# Varying a Helical Minibinder Against UPF0235 Protein CCALI_00788

The binder covered one face of a β-sheet in UPF0235 protein CCALI_00788, from Chthonomonas. This surface had a hydrophobic center of isoleucine, valine and alanine, bordered by a tyrosine, side chains of both charges and a loop with accessible backbone. The binder, an 83-residue miniprotein, lay against it through its second and fourth helices.

Target sequence: MPTGKASKGYTILKIRLTPRSDRNAIERYEEGKLYARVTASPVKGEANRALLLLLAEALEVPKSHMELIAGTTAREKVVRIEGIEAAELYEKLQRCLKSETD

Starting binder sequence: SNETPEDLAEEFFRELGASEAKLREAGQIAQAMYQVNPESVLSSDDKNPEVKNIIKFILGDISEEEAREYARRFKRMLRERLY

Modelled complex:
Amino acid sequence: MPTGKASKGYTILKIRLTPRSDRNAIERYEEGKLYARVTASPVKGEANRALLLLLAEALEVPKSHMELIAGTTAREKVVRIEGIEAAELYEKLQRCLKSETD
Amino acid sequence: SNETPEDLAEEFFRELGASEAKLREAGQIAQAMYQVNPESVLSSDDKNPEVKNIIKFILGDISEEEAREYARRFKRMLRERLY
């Protein structure tokens, strides 16, 4: 039963990021962890920024709703995403993984 | 013990007066951090600011010094209660 409330909450997403890759892409999502790659260098937050932009585009959620909360200097990361429930996140990720054009 | 990082975070922030919504959020964040890298939430080393940043996110209006002190206390709680 939909309520129409704006208080849908948030989702905490675990990510394994591969920087300095040949493309920006979401590779797979399994056991609650997203595997992604970005072309950006892993220095001074460049890869982190690229990751958040990739996620915002893929999930169709504003970047301002996303915050990297752990793993700033590590490949294993935790991102908080406001305004999306886990089920919706899963559906959007599946759509992205199936519609990869390259 | 059957305690989890999630339960302990909720306990910790409840004592500090965080709202119920923030307690659940703090719990989920702490659990995820622990699952991804336990050292990030257990180390007594202050060089990794991630726990401090979560403290500031949950509590909002506190100084860097207060956040560092709370982060040390939270990590100590986890080390003592999970191990």

All structures and outcomes described here are computed predictions, plausible but not verified by experiment.

In the starting design, binder residues Ile29, Ala32, Met33, Val36 and Ile54 covered the target's central Ile69, Ala70 and Val78. Around them, the binder's Glu25 formed a salt bridge with target Arg80, on which binder Phe57 also rested. Hydrogen bonds joined binder Gln28 to target Tyr10, binder Gln35 to target Lys14, and binder Glu50 to the backbone of the target loop. Each mutant was made from, and compared with, the best design up to that point, called the parent.

1. In the Q35D + E50D variant, predicted recognition of the target was better. On helix 2, Gln35 had offered target Lys14 a neutral hydrogen bond; Asp35 formed a salt bridge with it, and binder Ala32 also came against the lysine. On helix 4, the shorter Asp50 still touched target Ala70 and bonded to the backbone of Gly71, although it no longer reached Thr72. The new charge pair is a plausible source of the gain, but neither mutation was tested alone. Both were carried forward.

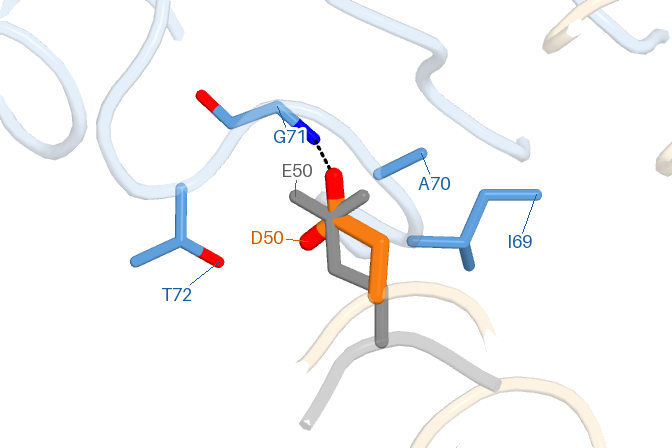
E50D beside target Ile69, Ala70, Gly71 and Thr72, with the old side chain in gray, the new one in orange and target residues in blue. These views use one predicted model apiece and draw its polar contacts as dashes; a bond that most other predictions lack is treated as absent in the text.

2. For mutant Q28P + F57H, computed target binding was diminished. In the parent, Gln28 lay against target Tyr10 and hydrogen-bonded to it, while Phe57 rested on target Arg80. The mutant could not be placed reliably on the target, so any explanation rests on those earlier contacts. Proline lacks the side-chain amide and tends to disrupt a helix, and histidine offers a smaller, more polar ring than phenylalanine.

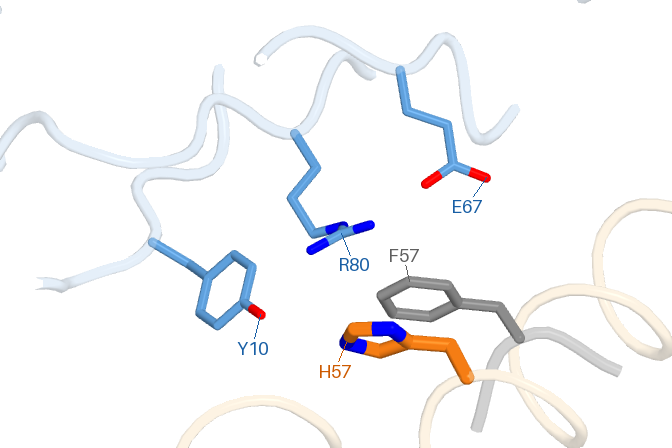
F57H with target Tyr10, Glu67 and Arg80.

3. The E25I + D35E binder was predicted to bind more weakly than the parent. Both mutations fell on salt bridges from helix 2, Glu25 to target Arg80 and Asp35 to target Lys14, and the new contacts were uncertain. Isoleucine cannot pair with a charge, whereas glutamate keeps its charge but carries it farther from the helix. Either the missing acid or the altered reach could have been responsible.

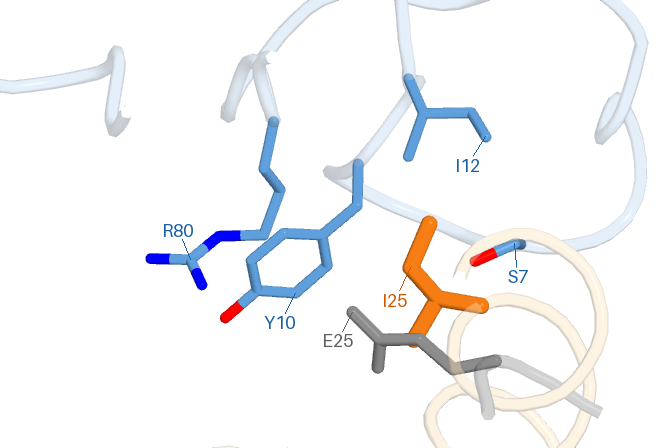
E25I with target Ser7, Tyr10, Ile12 and Arg80.

4. In the Q28G + D35Y variant, the modelled interaction with the target was greatly weakened. No dependable complex emerged. Glycine removed the side chain that had bonded to target Tyr10 and probably made helix 2 less stable. Tyrosine put a bulky, neutral ring where a small acid had paired with target Lys14, so the helix may have lost polar anchors at both sites.

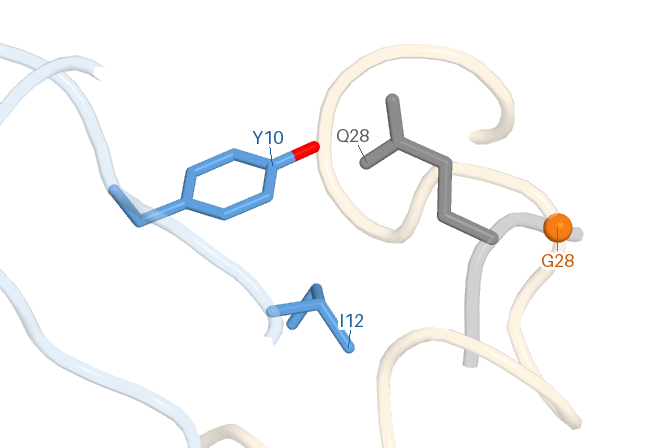
Q28G, laid onto the parent's pose, with target Tyr10 and Ile12.

5. For mutant D50H, predicted target binding was sharply diminished. Asp50 had sat against target Ala70 and hydrogen-bonded to the backbone of Gly71. A compact carboxylate is well suited to accepting a bond from a backbone NH, and a larger, mostly neutral imidazole probably could not reproduce that arrangement. Although the mutant's placement was uncertain, this single mutation showed how sensitive the position was.

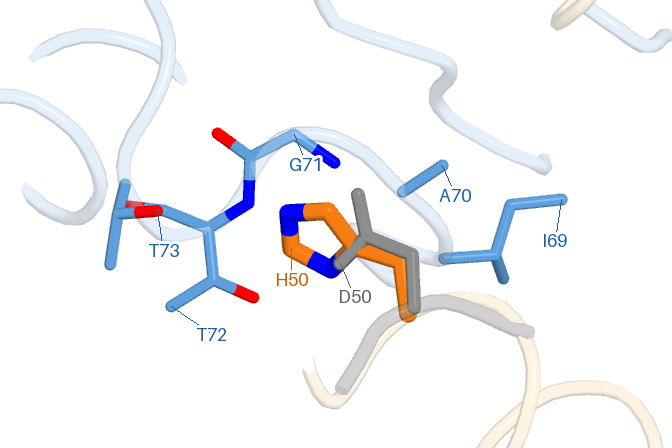
D50H, superimposed on the parent's pose, with target residues Ile69 through Thr73.

6. The D50S binder was expected to bind far more weakly than the parent. It too lacked a well-defined position on the target. Serine is small, so crowding could hardly explain both this result and the one with histidine. Its hydroxyl can form hydrogen bonds but has neither the reach nor the charge of aspartate, suggesting that the target backbone at Gly71 preferred a carboxylate.

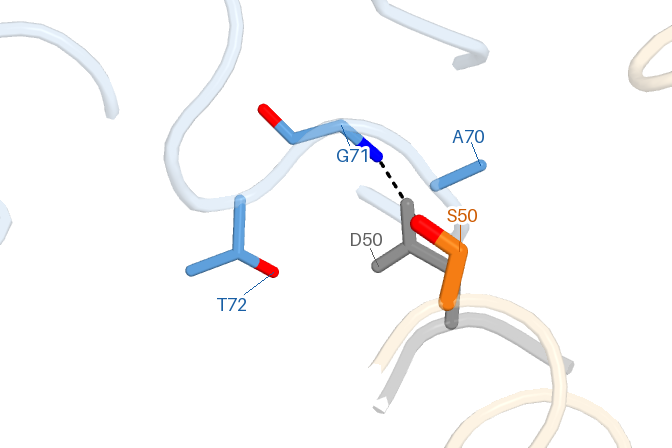
D50S with target Ala70, Gly71 and Thr72.

7. In the V36R + D50S variant, computed recognition of the target was much poorer. Val36, on helix 2, had fitted against target Lys14 and Glu76. An arginine there might be attracted by the glutamate or repelled by the lysine, but the modelled complex was too uncertain to tell. Because D50S alone had already caused a large loss, the result said little about Arg36.

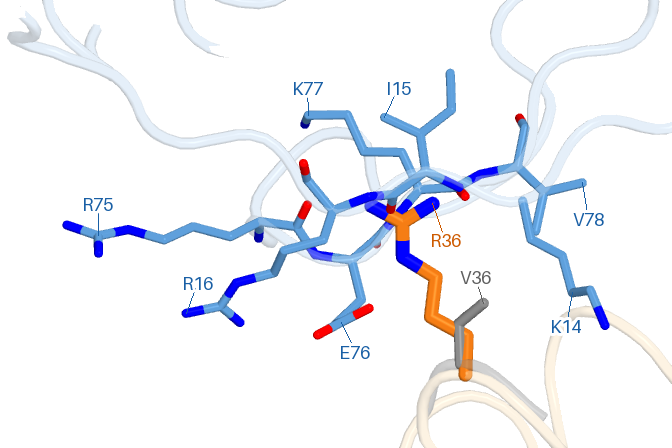
V36R, laid onto the parent's pose, with target residues including Lys14, Glu76 and Val78.

8. For mutant A32Q + M33L, modelled target binding was greatly diminished. These neighbors on helix 2 had faced the sheet, Ala32 touching target Lys14 and Val78, and Met33 touching target Ala70. Glutamine may have been too large and polar for the space an alanine occupied, and branched leucine may not have followed methionine's flexible path. No trustworthy structure was available to distinguish these possibilities.

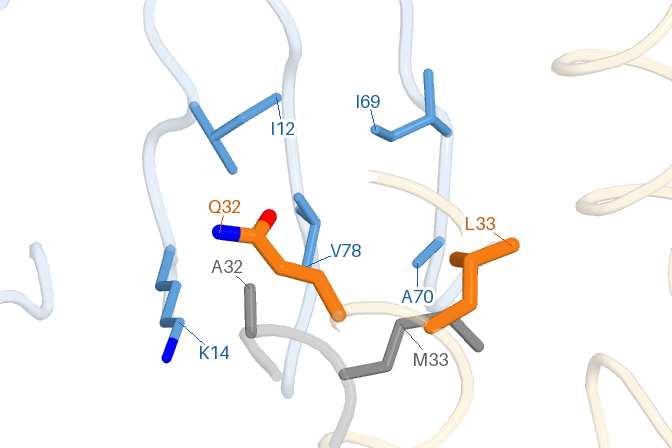
A32Q + M33L with target Ile12, Lys14, Ile69, Ala70 and Val78.

9. The V36N + K75R binder was predicted to bind much more weakly than the parent. Its contacts could not be assigned with confidence. Asparagine replaced the nonpolar surface that Val36 had presented to target Lys14 and Glu76, whose side chains have hydrocarbon stems beneath their charged tips. Binder Lys75, on helix 5, had made no lasting contact with the target, so V36N was the likelier cause, though it was not isolated.

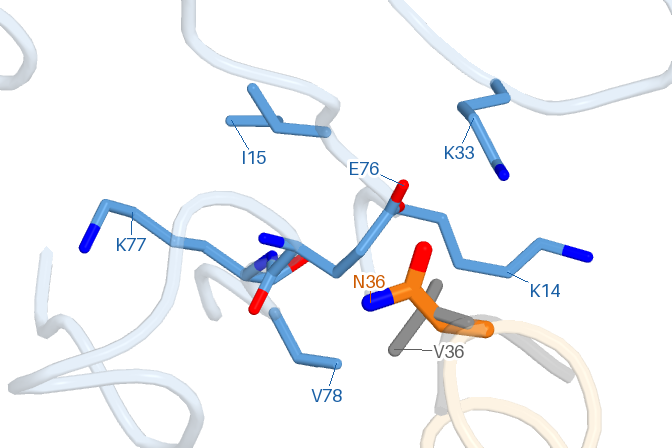
V36N, superimposed on the parent's pose, with target residues including Lys14, Glu76, Lys77 and Val78.

10. In the E25D + I29L variant, the computed interaction with the target was severely weakened. Both mutations on helix 2 conserved chemical character, yet no reliable binding arrangement remained. The shorter Asp25 may have fallen short of target Arg80, and moving the side-chain branch at position 29 may have spoiled the fit against target Ile12 and Ile69. Similar residues need not be interchangeable where length and shape matter.

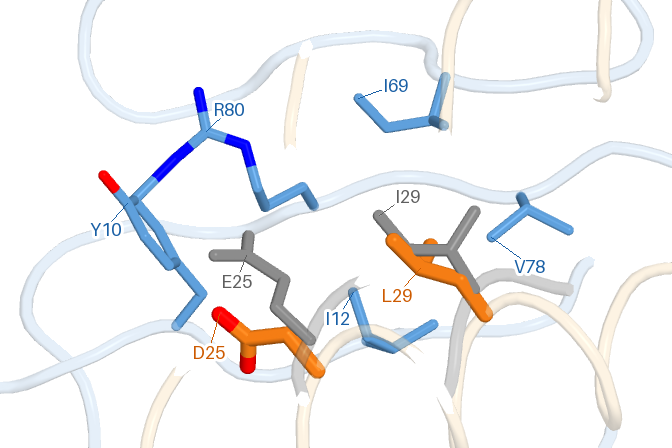
E25D + I29L with target Tyr10, Ile12, Ile69, Val78 and Arg80.

11. In the R24E variant, predicted recognition of the target was better. This helix 2 position lay at the rim of the interface, and both arginine and glutamate only grazed target Tyr10, so direct contacts did not explain the gain. Reversing the charge may have improved longer-range attraction to a region that included target Lys8 and Arg80. R24E joined Q35D + E50D in the parent.

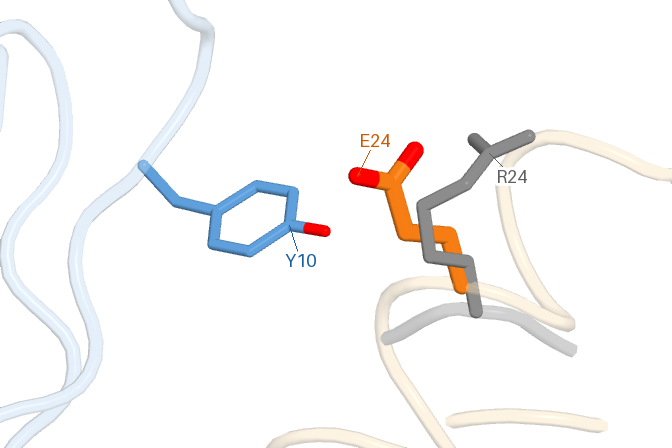
R24E with target Tyr10.

12. For mutant I54F + Y83Q, computed target binding was greatly enhanced. On helix 4, Ile54 had packed against target Ile69, which Phe54 merely brushed. However, binder Phe57 gained contacts with target Glu67 and Ile69, while binder Val36 lost one with target Val78. The binder's terminal residue, 83, had no persistent target contact in either form. The larger Phe54 may have helped indirectly by repositioning Phe57, but a contribution from Y83Q could not be excluded. Both mutations were carried forward.

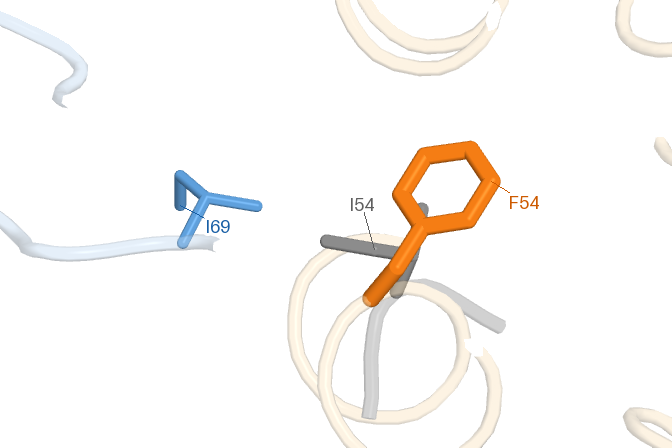
I54F with target Ile69.

13. The F57R binder was predicted to bind about as strongly as the parent. Phe57 had spanned target Glu67, Ile69 and Arg80. Arg57 kept the packing against the first two and formed a salt bridge with Glu67, but brought its positive charge close to Arg80. Attraction and repulsion may have roughly cancelled, and the parent kept Phe57.

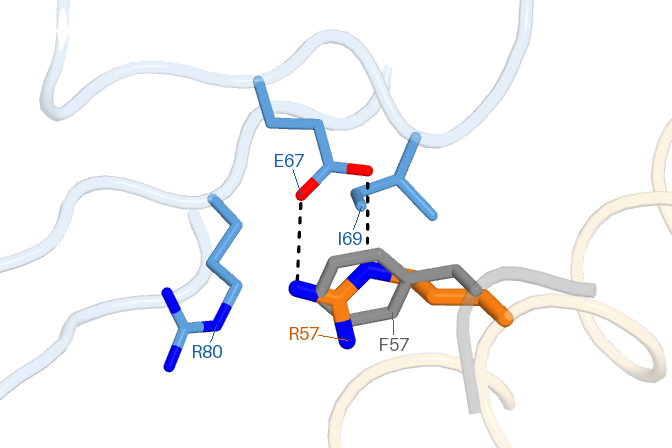
F57R with target Glu67, Ile69 and Arg80.

14. In the E25V + F57Q variant, the modelled interaction with the target was greatly weakened. Val25 still touched target Tyr10 but could not form the salt bridge to Arg80, and Gln57 retained only target Ile69 among its former partners. Neither position now engaged Arg80, a likely reason for the loss. Renewed contact between binder Val36 and target Val78 evidently did not compensate.

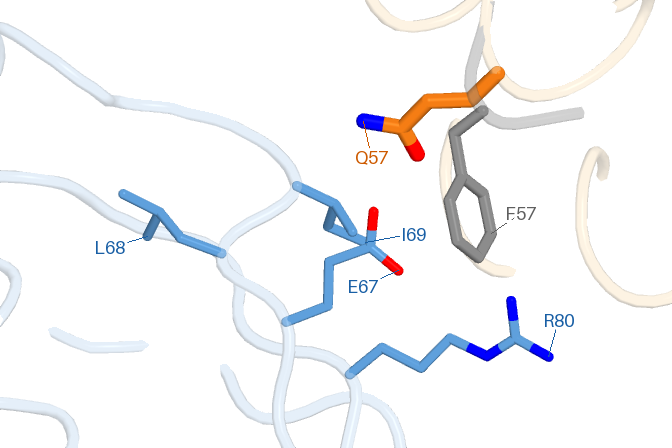
F57Q with target Glu67, Leu68, Ile69 and Arg80.

15. For mutant M33I + D50L, predicted target binding was sharply diminished. Ile33 lay against target Ile69, whereas Met33 had met Ala70. Leu50 still touched target Ala70 but could not hydrogen-bond to Gly71. Elsewhere, binder Phe57 lost target Glu67 and Ile69, while binder Val36 regained target Val78. The result agreed with a need for a carboxylate at position 50, although M33I may have added to the loss.

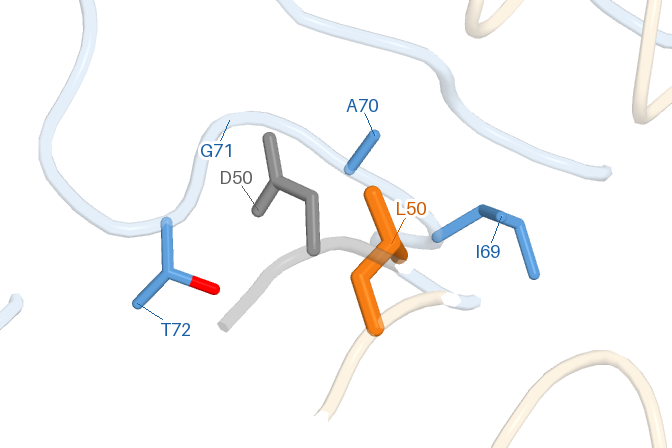
D50L with target Ile69, Ala70, Gly71 and Thr72.

16. The E24T binder was expected to bind about as strongly as the parent. Glu24 had made only glancing contact with target Lys8 and Tyr10, and Thr24 skimmed Tyr10 alone. Since a neutral residue served about as well as an acid, the earlier benefit of R24E may have come mainly from removing the arginine. Glu24 was retained.

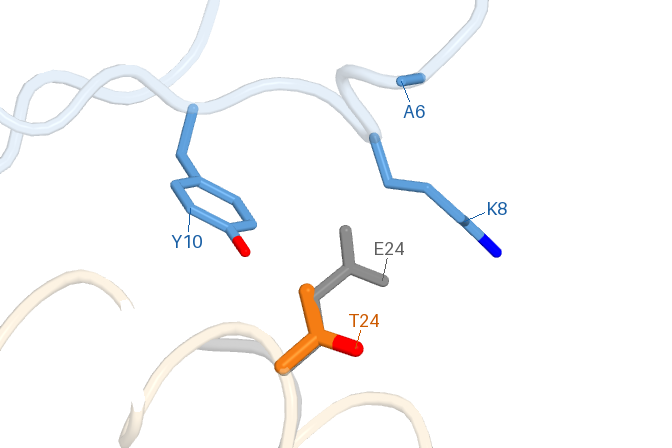
E24T with target Ala6, Lys8 and Tyr10.

17. In the I29V variant, the computed interaction with the target was greatly weakened. Val29 touched the same target residues as isoleucine, Ile12 and Ile69, but the neighboring binder Gln28 lost its hydrogen bond to target Tyr10. Valine is smaller by just one carbon. It may have filled the hydrophobic center less completely and let helix 2 shift enough to disturb the adjacent bond.

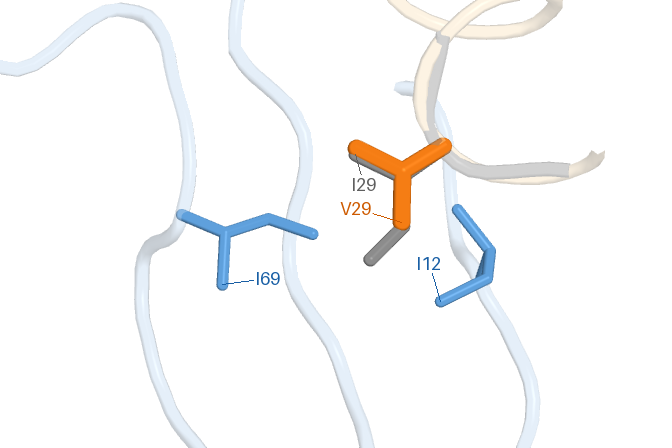
I29V with target Ile12 and Ile69.

18. In the F57Y variant, predicted recognition of the target was essentially unchanged. Tyr57 preserved the ring's contacts with target Glu67, Ile69 and Arg80 and added a hydrogen bond to Arg80. Such a bond at an interface edge often just replaces bonds to water, which may explain why it brought no clear gain. The parent remained as it was.

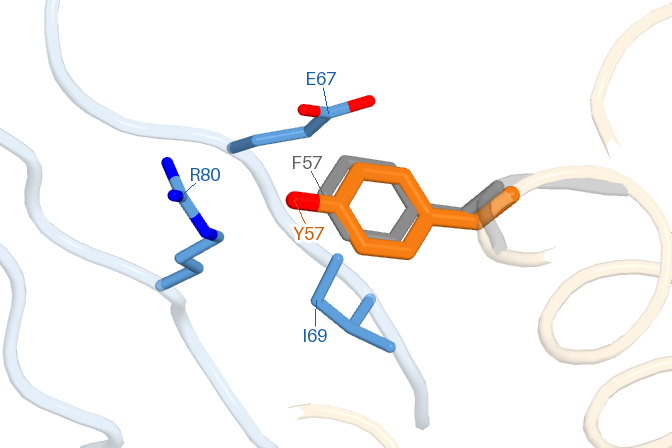
F57Y with target Glu67, Ile69 and Arg80.

The best design of the series was mutant 12, which carried R24E + Q35D + E50D + I54F + Y83Q. It was predicted to bind far better than the starting design, and its interface was modelled with confidence.

Final binder sequence: SNETPEDLAEEFFRELGASEAKLEEAGQIAQAMYDVNPESVLSSDDKNPDVKNFIKFILGDISEEEAREYARRFKRMLRERLQ

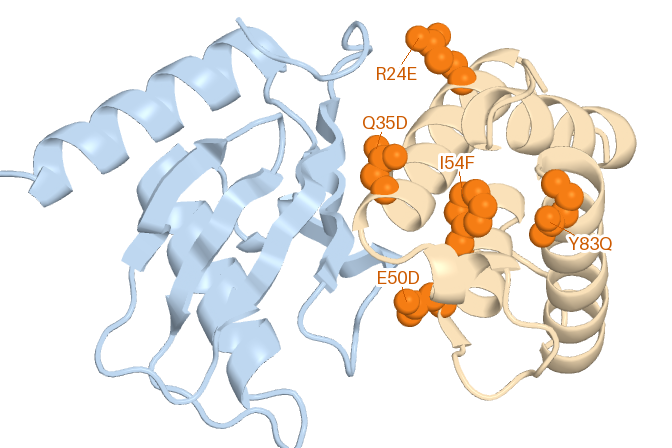
The final complex, with the target in pale blue, the binder in pale orange and the side chains that differ from the start as orange spheres.

The predictions favor a binder whose helix 2 fits the sheet closely with nonpolar side chains: Ile29 against target Ile12 and Ile69, a small Ala32 against Lys14 and Val78, Met33 against Ala70, and Val36 against Lys14 and Glu76. Around these, they favor binder acids Glu25 and Asp35 opposite target Arg80 and Lys14, with binder Gln28 bonding to target Tyr10. Of these preferences, only that for Ile29 rests on a single mutation; the others are inferred from paired mutations and contacts.

On helix 4, the predictions favor Asp50 at the backbone of target Gly71, and a large side chain at position 57 that spans target Glu67 and Ile69, whether phenylalanine, tyrosine or arginine. Binder Phe54 and Gln83 are favored as a pair, and glutamate or threonine is preferred to arginine at binder position 24. The clearest changes to avoid in the binder are removing the carboxylate at position 50 and shortening Ile29. The paired mutants also argue against giving up either salt bridge, placing proline or glycine at position 28, and introducing larger or polar side chains at positions 32 and 36.